Nanobody variants against a DUF4265 domain-containing protein

Our target is a DUF4265 domain-containing protein from Actinomycetes.

Here is its sequence: MPDESMSNRMYIVHEEPTIISEDQYIAMVDLASFGFAGLLEQVWLGPCGDGLFQLQCIPFRFYGASLFDIARVDEEGFLVEIVRLRGHRTLRGLIAPNVVDLADIRKTIMSLAETAGLLLEWSGDRHVAIDVPLGSSFVDLLDFFREQRKAERVYWEWSDVKPFSVAGEPH

And here is our binder, the starting nanobody, numbered sequentially along the chain: QLQLVESGGGLVQAGGSMRLSCAASRNIYFMAVGWHRQAPGKQRELVAKILGKKTLYADSVKGRFTISRDNTKNTVYLQMNSLKVEDTAVYYCAASGMPGEGKYWGQGTQVTVSS

This is the structural model for those sequences.
């Protein structure tokens, strides 16, 4: 937590991260550069040597980073650079606001991810972030997302359609 | 500036139960919080950890200890059941926020398990 005045900011938090380890820290991602002014995403990190950190949650709103990617954090506690990609992709879904009965869609997403051996995290009731390691088989899950997109019930994207926005140092 | 104060330690008979409390001076929900212990002549070791709603336990305490928190009181608990003499140690509360802050430690509370 940066300071006590953070209660006046909007936060996306990872309350049920898929990774828990002995040494973990928090960092913030300022989502303004991704179109969400006034919003921060709090992420969990594990130290990995040389003052760098491994991302230990599945990103919800920022782009160009995935679970286990290696990041740099500034002195203010903000993630400022993705130093090394670790081969994972992040598939995100948003259940449209006009869908009122969420249960079947949520159950189907979780079942298809489980069948494919994929980790996921929910941000509230409608946003899901799914970790997709290199070489994963996820055809049924992606087909479901495509079907639901055609029906305007779920919008979806890969998080690597944009780079992480960094004004950081070279690698 | 975060202060952590442990309480609830003392003498307990083997097989008994005890609950430790760690009161924080500020909201710690967004921090990694845990309990460590140091037995005489041994290195300090992690006992239990909580971040968000996820928990982690040392193998030696799984099934016997439960970490929990009450965010309205800024307090983290360690419920210790089926206590063994080997659980005798000073128990420390610890919290980690951002990397540059380091780890915050309480002063510790003694737990002594008699046979």

Nothing here is measured in an experiment; the structures and the effects on binding are all computational predictions.

1. The mutant with binder Gly100 changed to Tyr shows better predicted binding than the starting nanobody. Glycine at this spot in CDR3 has no lasting contact with the target. Tyrosine rests against the target's Glu75, Glu76 and Gly77 and forms a hydrogen bond to the backbone of its Met1. The likely benefit is that a broad ring covers surface glycine cannot reach. We keep the edit, and this mutant becomes the running best.

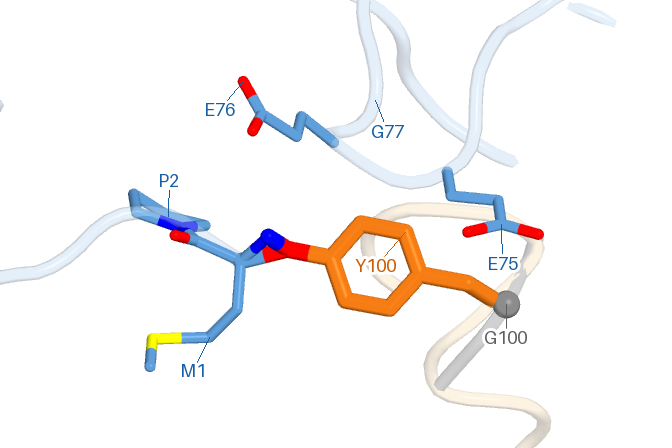
Binder Gly100 to Tyr, with the old residue in gray, the new side chain in orange, and target Met1, Pro2, Glu75, Glu76 and Gly77 in blue. The close-ups each come from a single predicted structure, whose polar contacts are dashed; some don't hold up in repeat predictions, and the text doesn't count them.

2. Judged against the running best, Leu51 to Val in the binder's CDR2 makes no real difference to predicted binding. Leucine touches target Ile20, Gln24 and Trp44. The shorter valine gives up Gln24, which binder Ala32 picks up, but holds on to both hydrophobic partners, and that may be all this position needs. We stay with leucine.

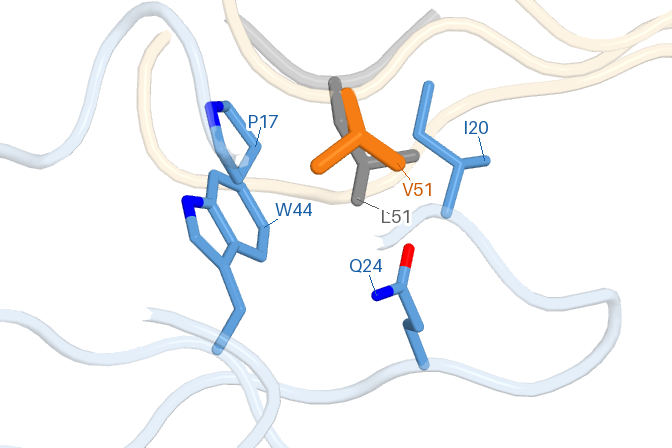
Binder Leu51 to Val, beside target Pro17, Ile20, Gln24 and Trp44.

3. Should we change binder Tyr100 to Phe, recognition of the target is predicted to continue much as before. Removing the hydroxyl removes the hydrogen bond to target Met1, while the ring still lies against target Glu75, Glu76 and Gly77. This suggests that the advantage over glycine comes mainly from the ring. Tyrosine stays.

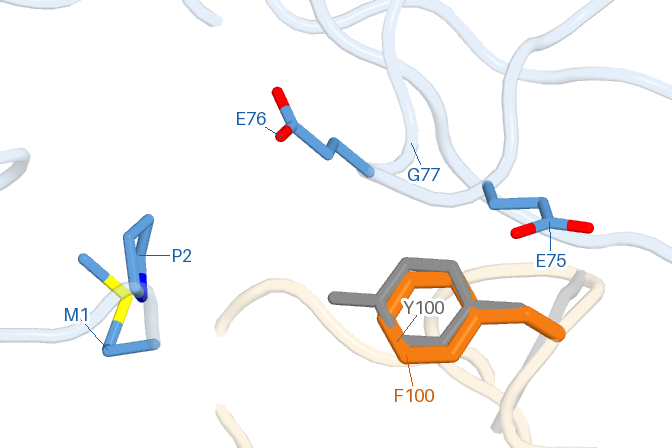
Binder Tyr100 to Phe, with target Met1, Pro2, Glu75, Glu76 and Gly77.

4. If we introduce Phe30 to Ser in the binder's CDR1, what we see is roughly steady computed binding. Phenylalanine contacts target Tyr11, Val13 and Gln42, whereas the small, polar serine only grazes Ile26, Gln42 and Trp44. Binder Lys49 gains a hydrogen bond to target Gln24, which might compensate, or the ring may simply contribute little. The running best is unchanged.

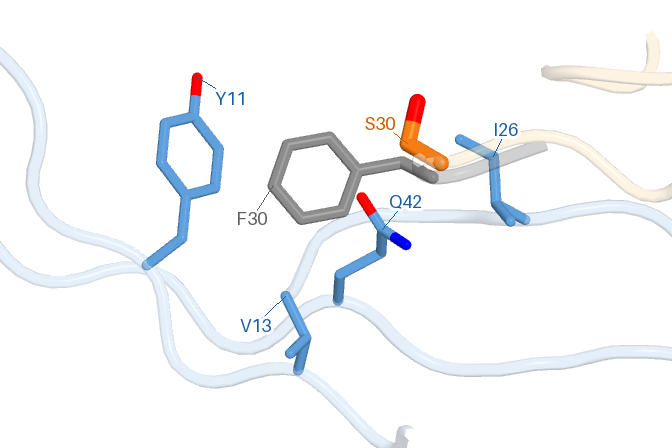
Binder Phe30 to Ser, near target Tyr11, Val13, Ile26 and Gln42.

5. With Gly97 to Asn in the binder's CDR3, predicted binding comes out about equal to that of the running best. Both residues make a backbone-to-backbone hydrogen bond with Ile26, in a strand of the target. Asparagine also leans against that isoleucine, but the added contact brings no evident benefit, so we keep glycine.

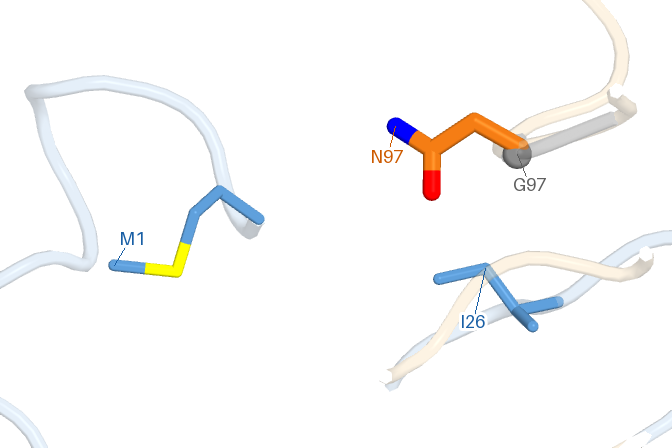
Binder Gly97 to Asn, with target Met1 and Ile26.

6. The mutant with binder Gly97 changed to Ala shows essentially unchanged predicted binding. The hydrogen bond to target Ile26 survives the added methyl group. Glycine, asparagine and alanine all supply this bond and fare alike, so we can infer that the position works mostly through its main chain. Glycine remains.

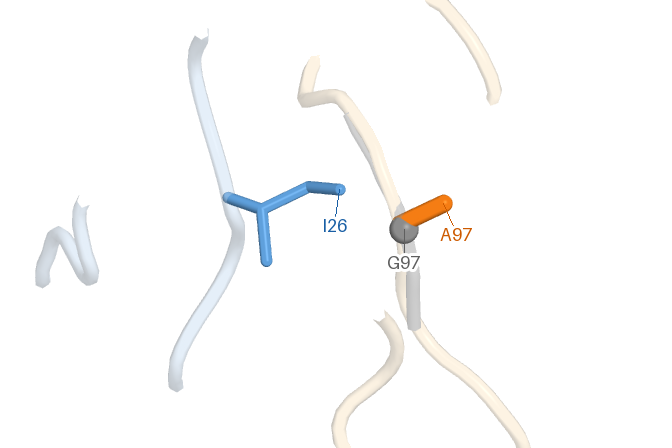
Binder Gly97 to Ala, next to target Ile26.

7. Judged against the running best, Lys53 to Asn in the binder's CDR2 diminishes predicted binding. Lysine lies along Glu15 and Glu16 in a target loop, holding Glu15 through both a salt bridge and a backbone hydrogen bond. Asparagine keeps only the Glu16 contact, and binder Tyr29 loses its own hydrogen bond to Glu15. A short, neutral side chain seems a poor partner for this acidic loop, and we retain lysine.

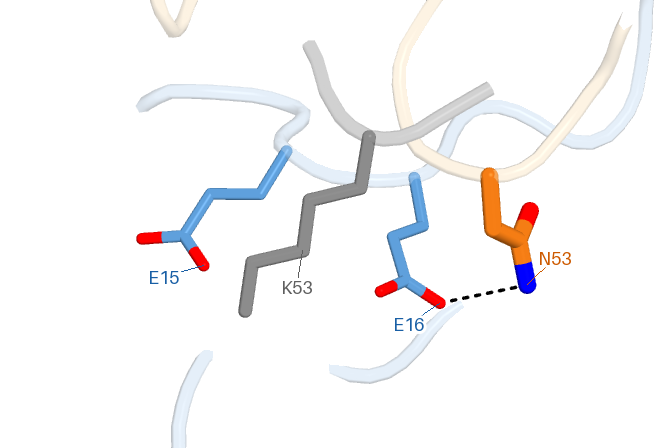
Binder Lys53 to Asn, beside target Glu15 and Glu16.

8. Should we change Met98 to Val in the binder's CDR3, recognition of the target is expected to improve. Methionine touches target Ile26, Met28 and Gly77, and valine keeps Ile26 and Gly77. Elsewhere, binder Ala32 gains target Gln24, and binder Tyr100 loses target Gly77. These contacts do not readily explain the gain, though a compact, branched side chain may cost less to fix in place than flexible methionine. Val98 joins Tyr100 in the running best.

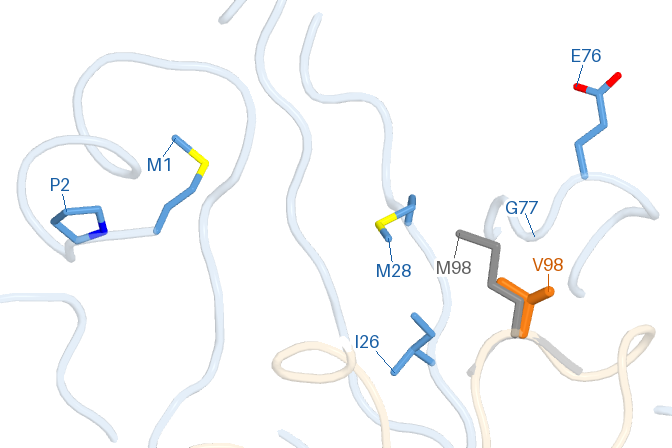
Binder Met98 to Val, among target residues including Ile26, Met28 and Gly77.

9. If we introduce Lys53 to Asn into the binder that now carries Val98, what we see is far looser predicted binding. This time asparagine preserves the backbone hydrogen bond to target Glu15 as well as the contact with Glu16. The salt bridge and the packing against Glu15 still disappear, which points to the lysine side chain as the important part. We leave the edit behind.

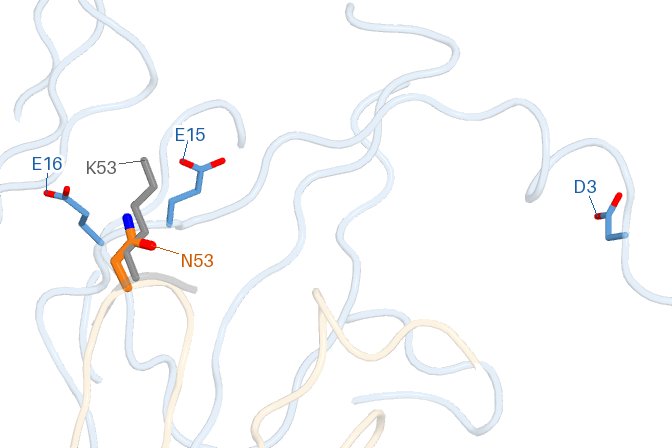
Binder Lys53 to Asn, with target Asp3, Glu15 and Glu16.

10. With Tyr29 to Trp in the binder's CDR1, modelled binding comes out weaker than for the running best. Tyrosine sits against target Glu15 and hydrogen-bonds to it, while tryptophan hardly meets it. Tryptophan can donate a hydrogen bond too, but its larger ring places the donor differently, and that geometry probably suits the glutamate less well. We keep tyrosine.

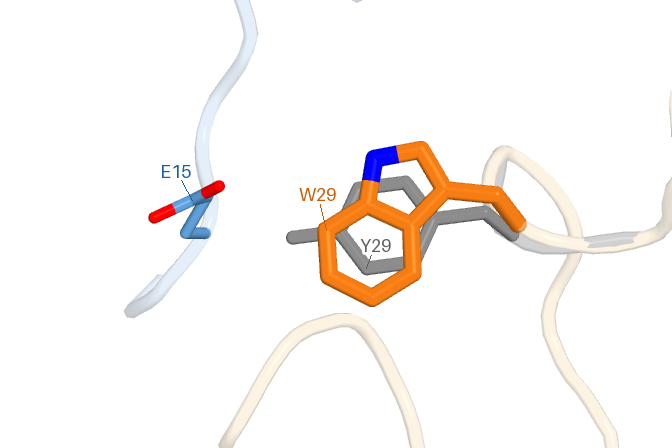
Binder Tyr29 to Trp, next to target Glu15.

11. The mutant with binder Val98 changed to Trp shows far poorer predicted binding. Valine fits against target Ile26 and Gly77, but with tryptophan the modelled arrangement is too uncertain for us to assign contacts. Excess bulk is a reasonable guess, since valine, methionine and tryptophan fare progressively worse as they grow. Valine stays.

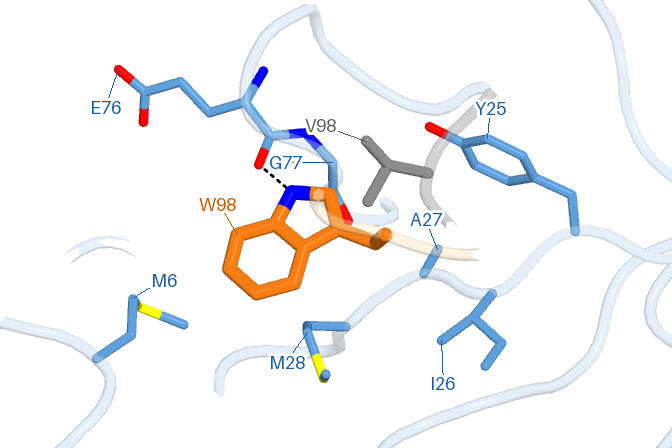
Binder Val98 to Trp, among target residues including Tyr25, Ile26, Met28 and Gly77.

12. Judged against the running best, Pro99 to Ile in the binder's CDR3 leaves predicted binding about the same. Proline nestles against target Tyr25, Phe53 and Val73. Isoleucine keeps the two aromatic partners, drops Val73 and adds a backbone hydrogen bond with target Ile26. Among other shifts, binder Tyr29 loses its hold on target Glu15, so gains and losses may cancel. We continue with proline.

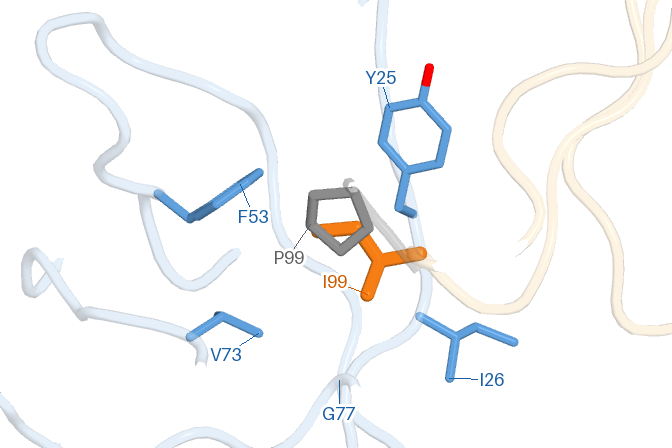
Binder Pro99 to Ile, with target Tyr25, Ile26, Phe53, Val73 and Gly77.

13. Should we change Gly102 to Gln in the binder's CDR3, recognition of the target is predicted to deteriorate sharply. Glycine only brushes target Tyr25, glutamine finds no consistent partner, and binder Tyr100 loses contact with target Glu76. Such small changes do not account for so large a drop. Perhaps the loop needs a backbone shape or a close fit that glycine allows. We keep glycine.

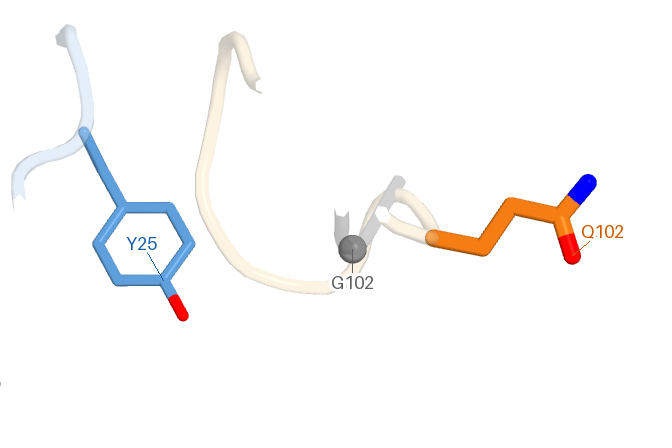
Binder Gly102 to Gln, near target Tyr25.

14. If we introduce Phe30 to Leu in the binder's CDR1, what we see is tighter predicted binding. In the running best, phenylalanine touches target Val13 and Gln42. Leucine keeps Val13 and trades Gln42 for target Met1 and Tyr11. Recall that serine merely matches phenylalanine, in an earlier background. A plausible reading is that leucine fits these largely nonpolar neighbors better than a rigid ring does, while serine is too small to use them. We carry Leu30 forward.

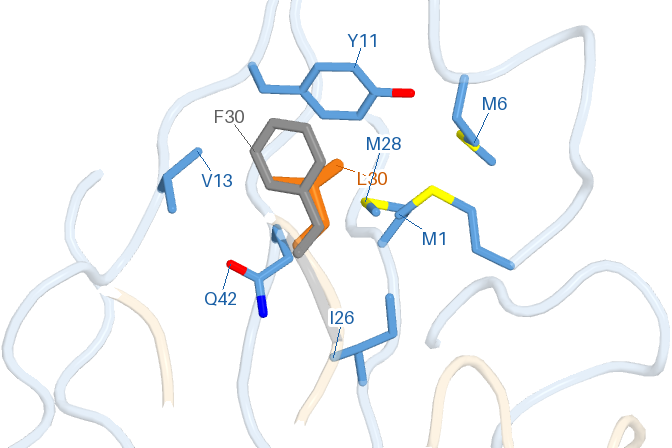
Binder Phe30 to Leu, among target residues including Met1, Tyr11, Val13 and Gln42.

15. With Lys53 to Asn in the binder that now carries Leu30, computed binding comes out much weaker than for the running best. Asparagine keeps the backbone bond to target Glu15 and touches Glu16, but loses the salt bridge and packing with Glu15. New hydrogen bonds from binder Lys49 and Ser96 to target Gln24 do not make up the difference. Again the long, charged side chain appears to matter, and lysine stays.

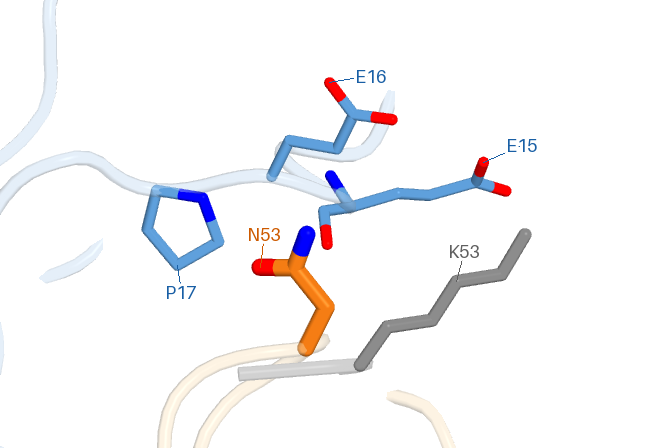
Binder Lys53 to Asn, beside target Glu15, Glu16 and Pro17.

16. The mutant with Ala32 changed to Lys, in the binder's CDR1, shows poorer predicted binding. Alanine makes only glancing contact with target Gln24 and Trp44. Lysine settles against Trp44, but binder Leu46 loses contact with target Glu22, and binder Lys49 loses its hydrogen bond to that residue's backbone. Binder Tyr29 also shifts its packing from target Glu15 to Val13. The longer side chain may be unsettling its surroundings, and we retain alanine.

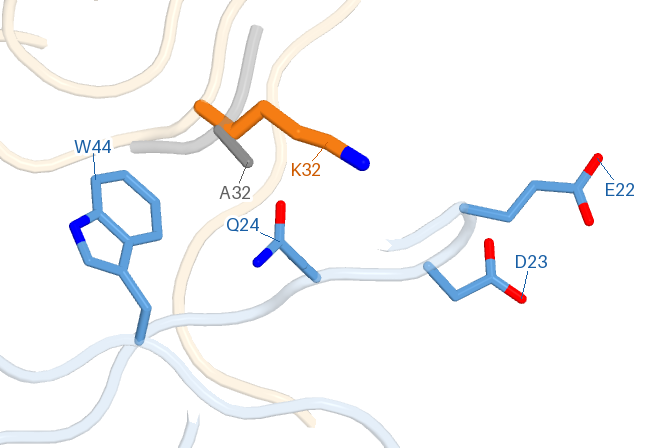
Binder Ala32 to Lys, with target Glu22, Asp23, Gln24 and Trp44.

17. Judged against the running best, binder Ala32 to Leu greatly diminishes predicted binding. Leucine presses against target Gln24, which alanine scarcely reaches. Binder Leu56 gains target Glu22, while binder Tyr29 again loses its packing against target Glu15. The contacts alone do not explain the size of the loss, but since a charged and a nonpolar replacement both do worse, limited room is a likely cause. Alanine stays.

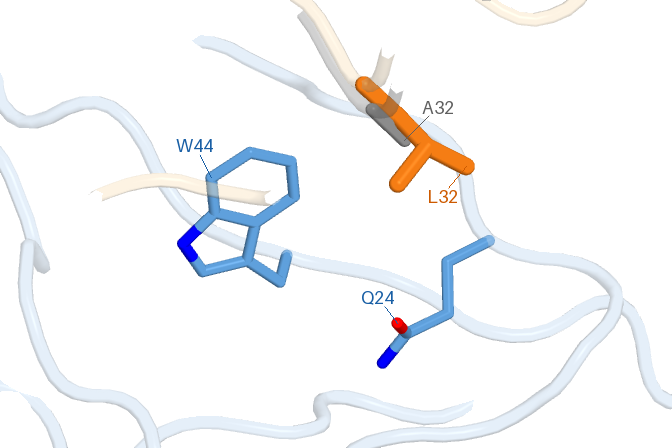
Binder Ala32 to Leu, beside target Gln24 and Trp44.

The best design overall is therefore mutant 14, which combines Phe30 to Leu, Met98 to Val and Gly100 to Tyr. Its predicted binding is far better than that of the starting nanobody, and its interface is modelled with confidence.

Here is its sequence: QLQLVESGGGLVQAGGSMRLSCAASRNIYLMAVGWHRQAPGKQRELVAKILGKKTLYADSVKGRFTISRDNTKNTVYLQMNSLKVEDTAVYYCAASGVPYEGKYWGQGTQVTVSS

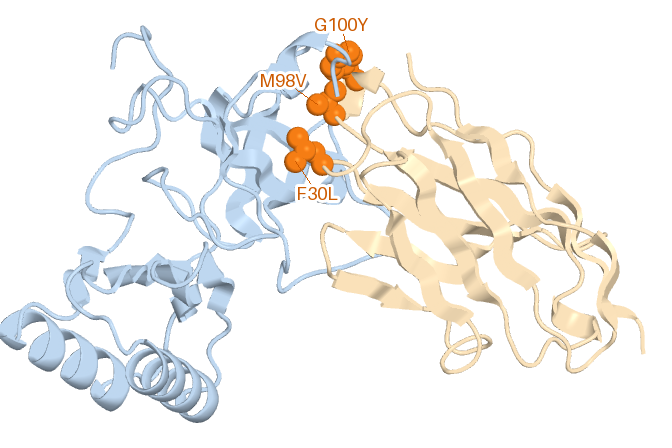
The whole final complex, with the target in pale blue, the binder in pale orange, and the side chains of binder Leu30, Val98 and Tyr100 as orange spheres.

So what does this target want from a binder? At target Glu15, the predictions favor a long, positively charged side chain at binder position 53 and a hydrogen-bonding tyrosine at 29. Close by, they favor a medium-sized aliphatic residue, leucine, at binder position 30, facing target Met1, Tyr11 and Val13.

In CDR3, they favor compact valine at 98 against target Ile26, and an aromatic ring at 100 near target Glu75, with tyrosine and phenylalanine serving about equally. There is some freedom at binder position 97, where every residue tried keeps the backbone bond to target Ile26. Nonpolar alternatives are also tolerated at 99, where proline or isoleucine meets target Tyr25 and Phe53, and at 51 in CDR2, where leucine or valine meets target Ile20 and Trp44. The modelled interface also includes binder Lys49 bonding to the backbone of target Ser21 and Glu22, and binder Lys103 pairing with target Asp23, though no mutant tests their worth.

As for what to avoid, the predictions disfavor neutral asparagine at binder position 53, tryptophan at 29 or 98, and the larger side chains tried at 32 and 102. They favor leaving Ala32 and Gly102 small, even though these residues have very little contact with the target.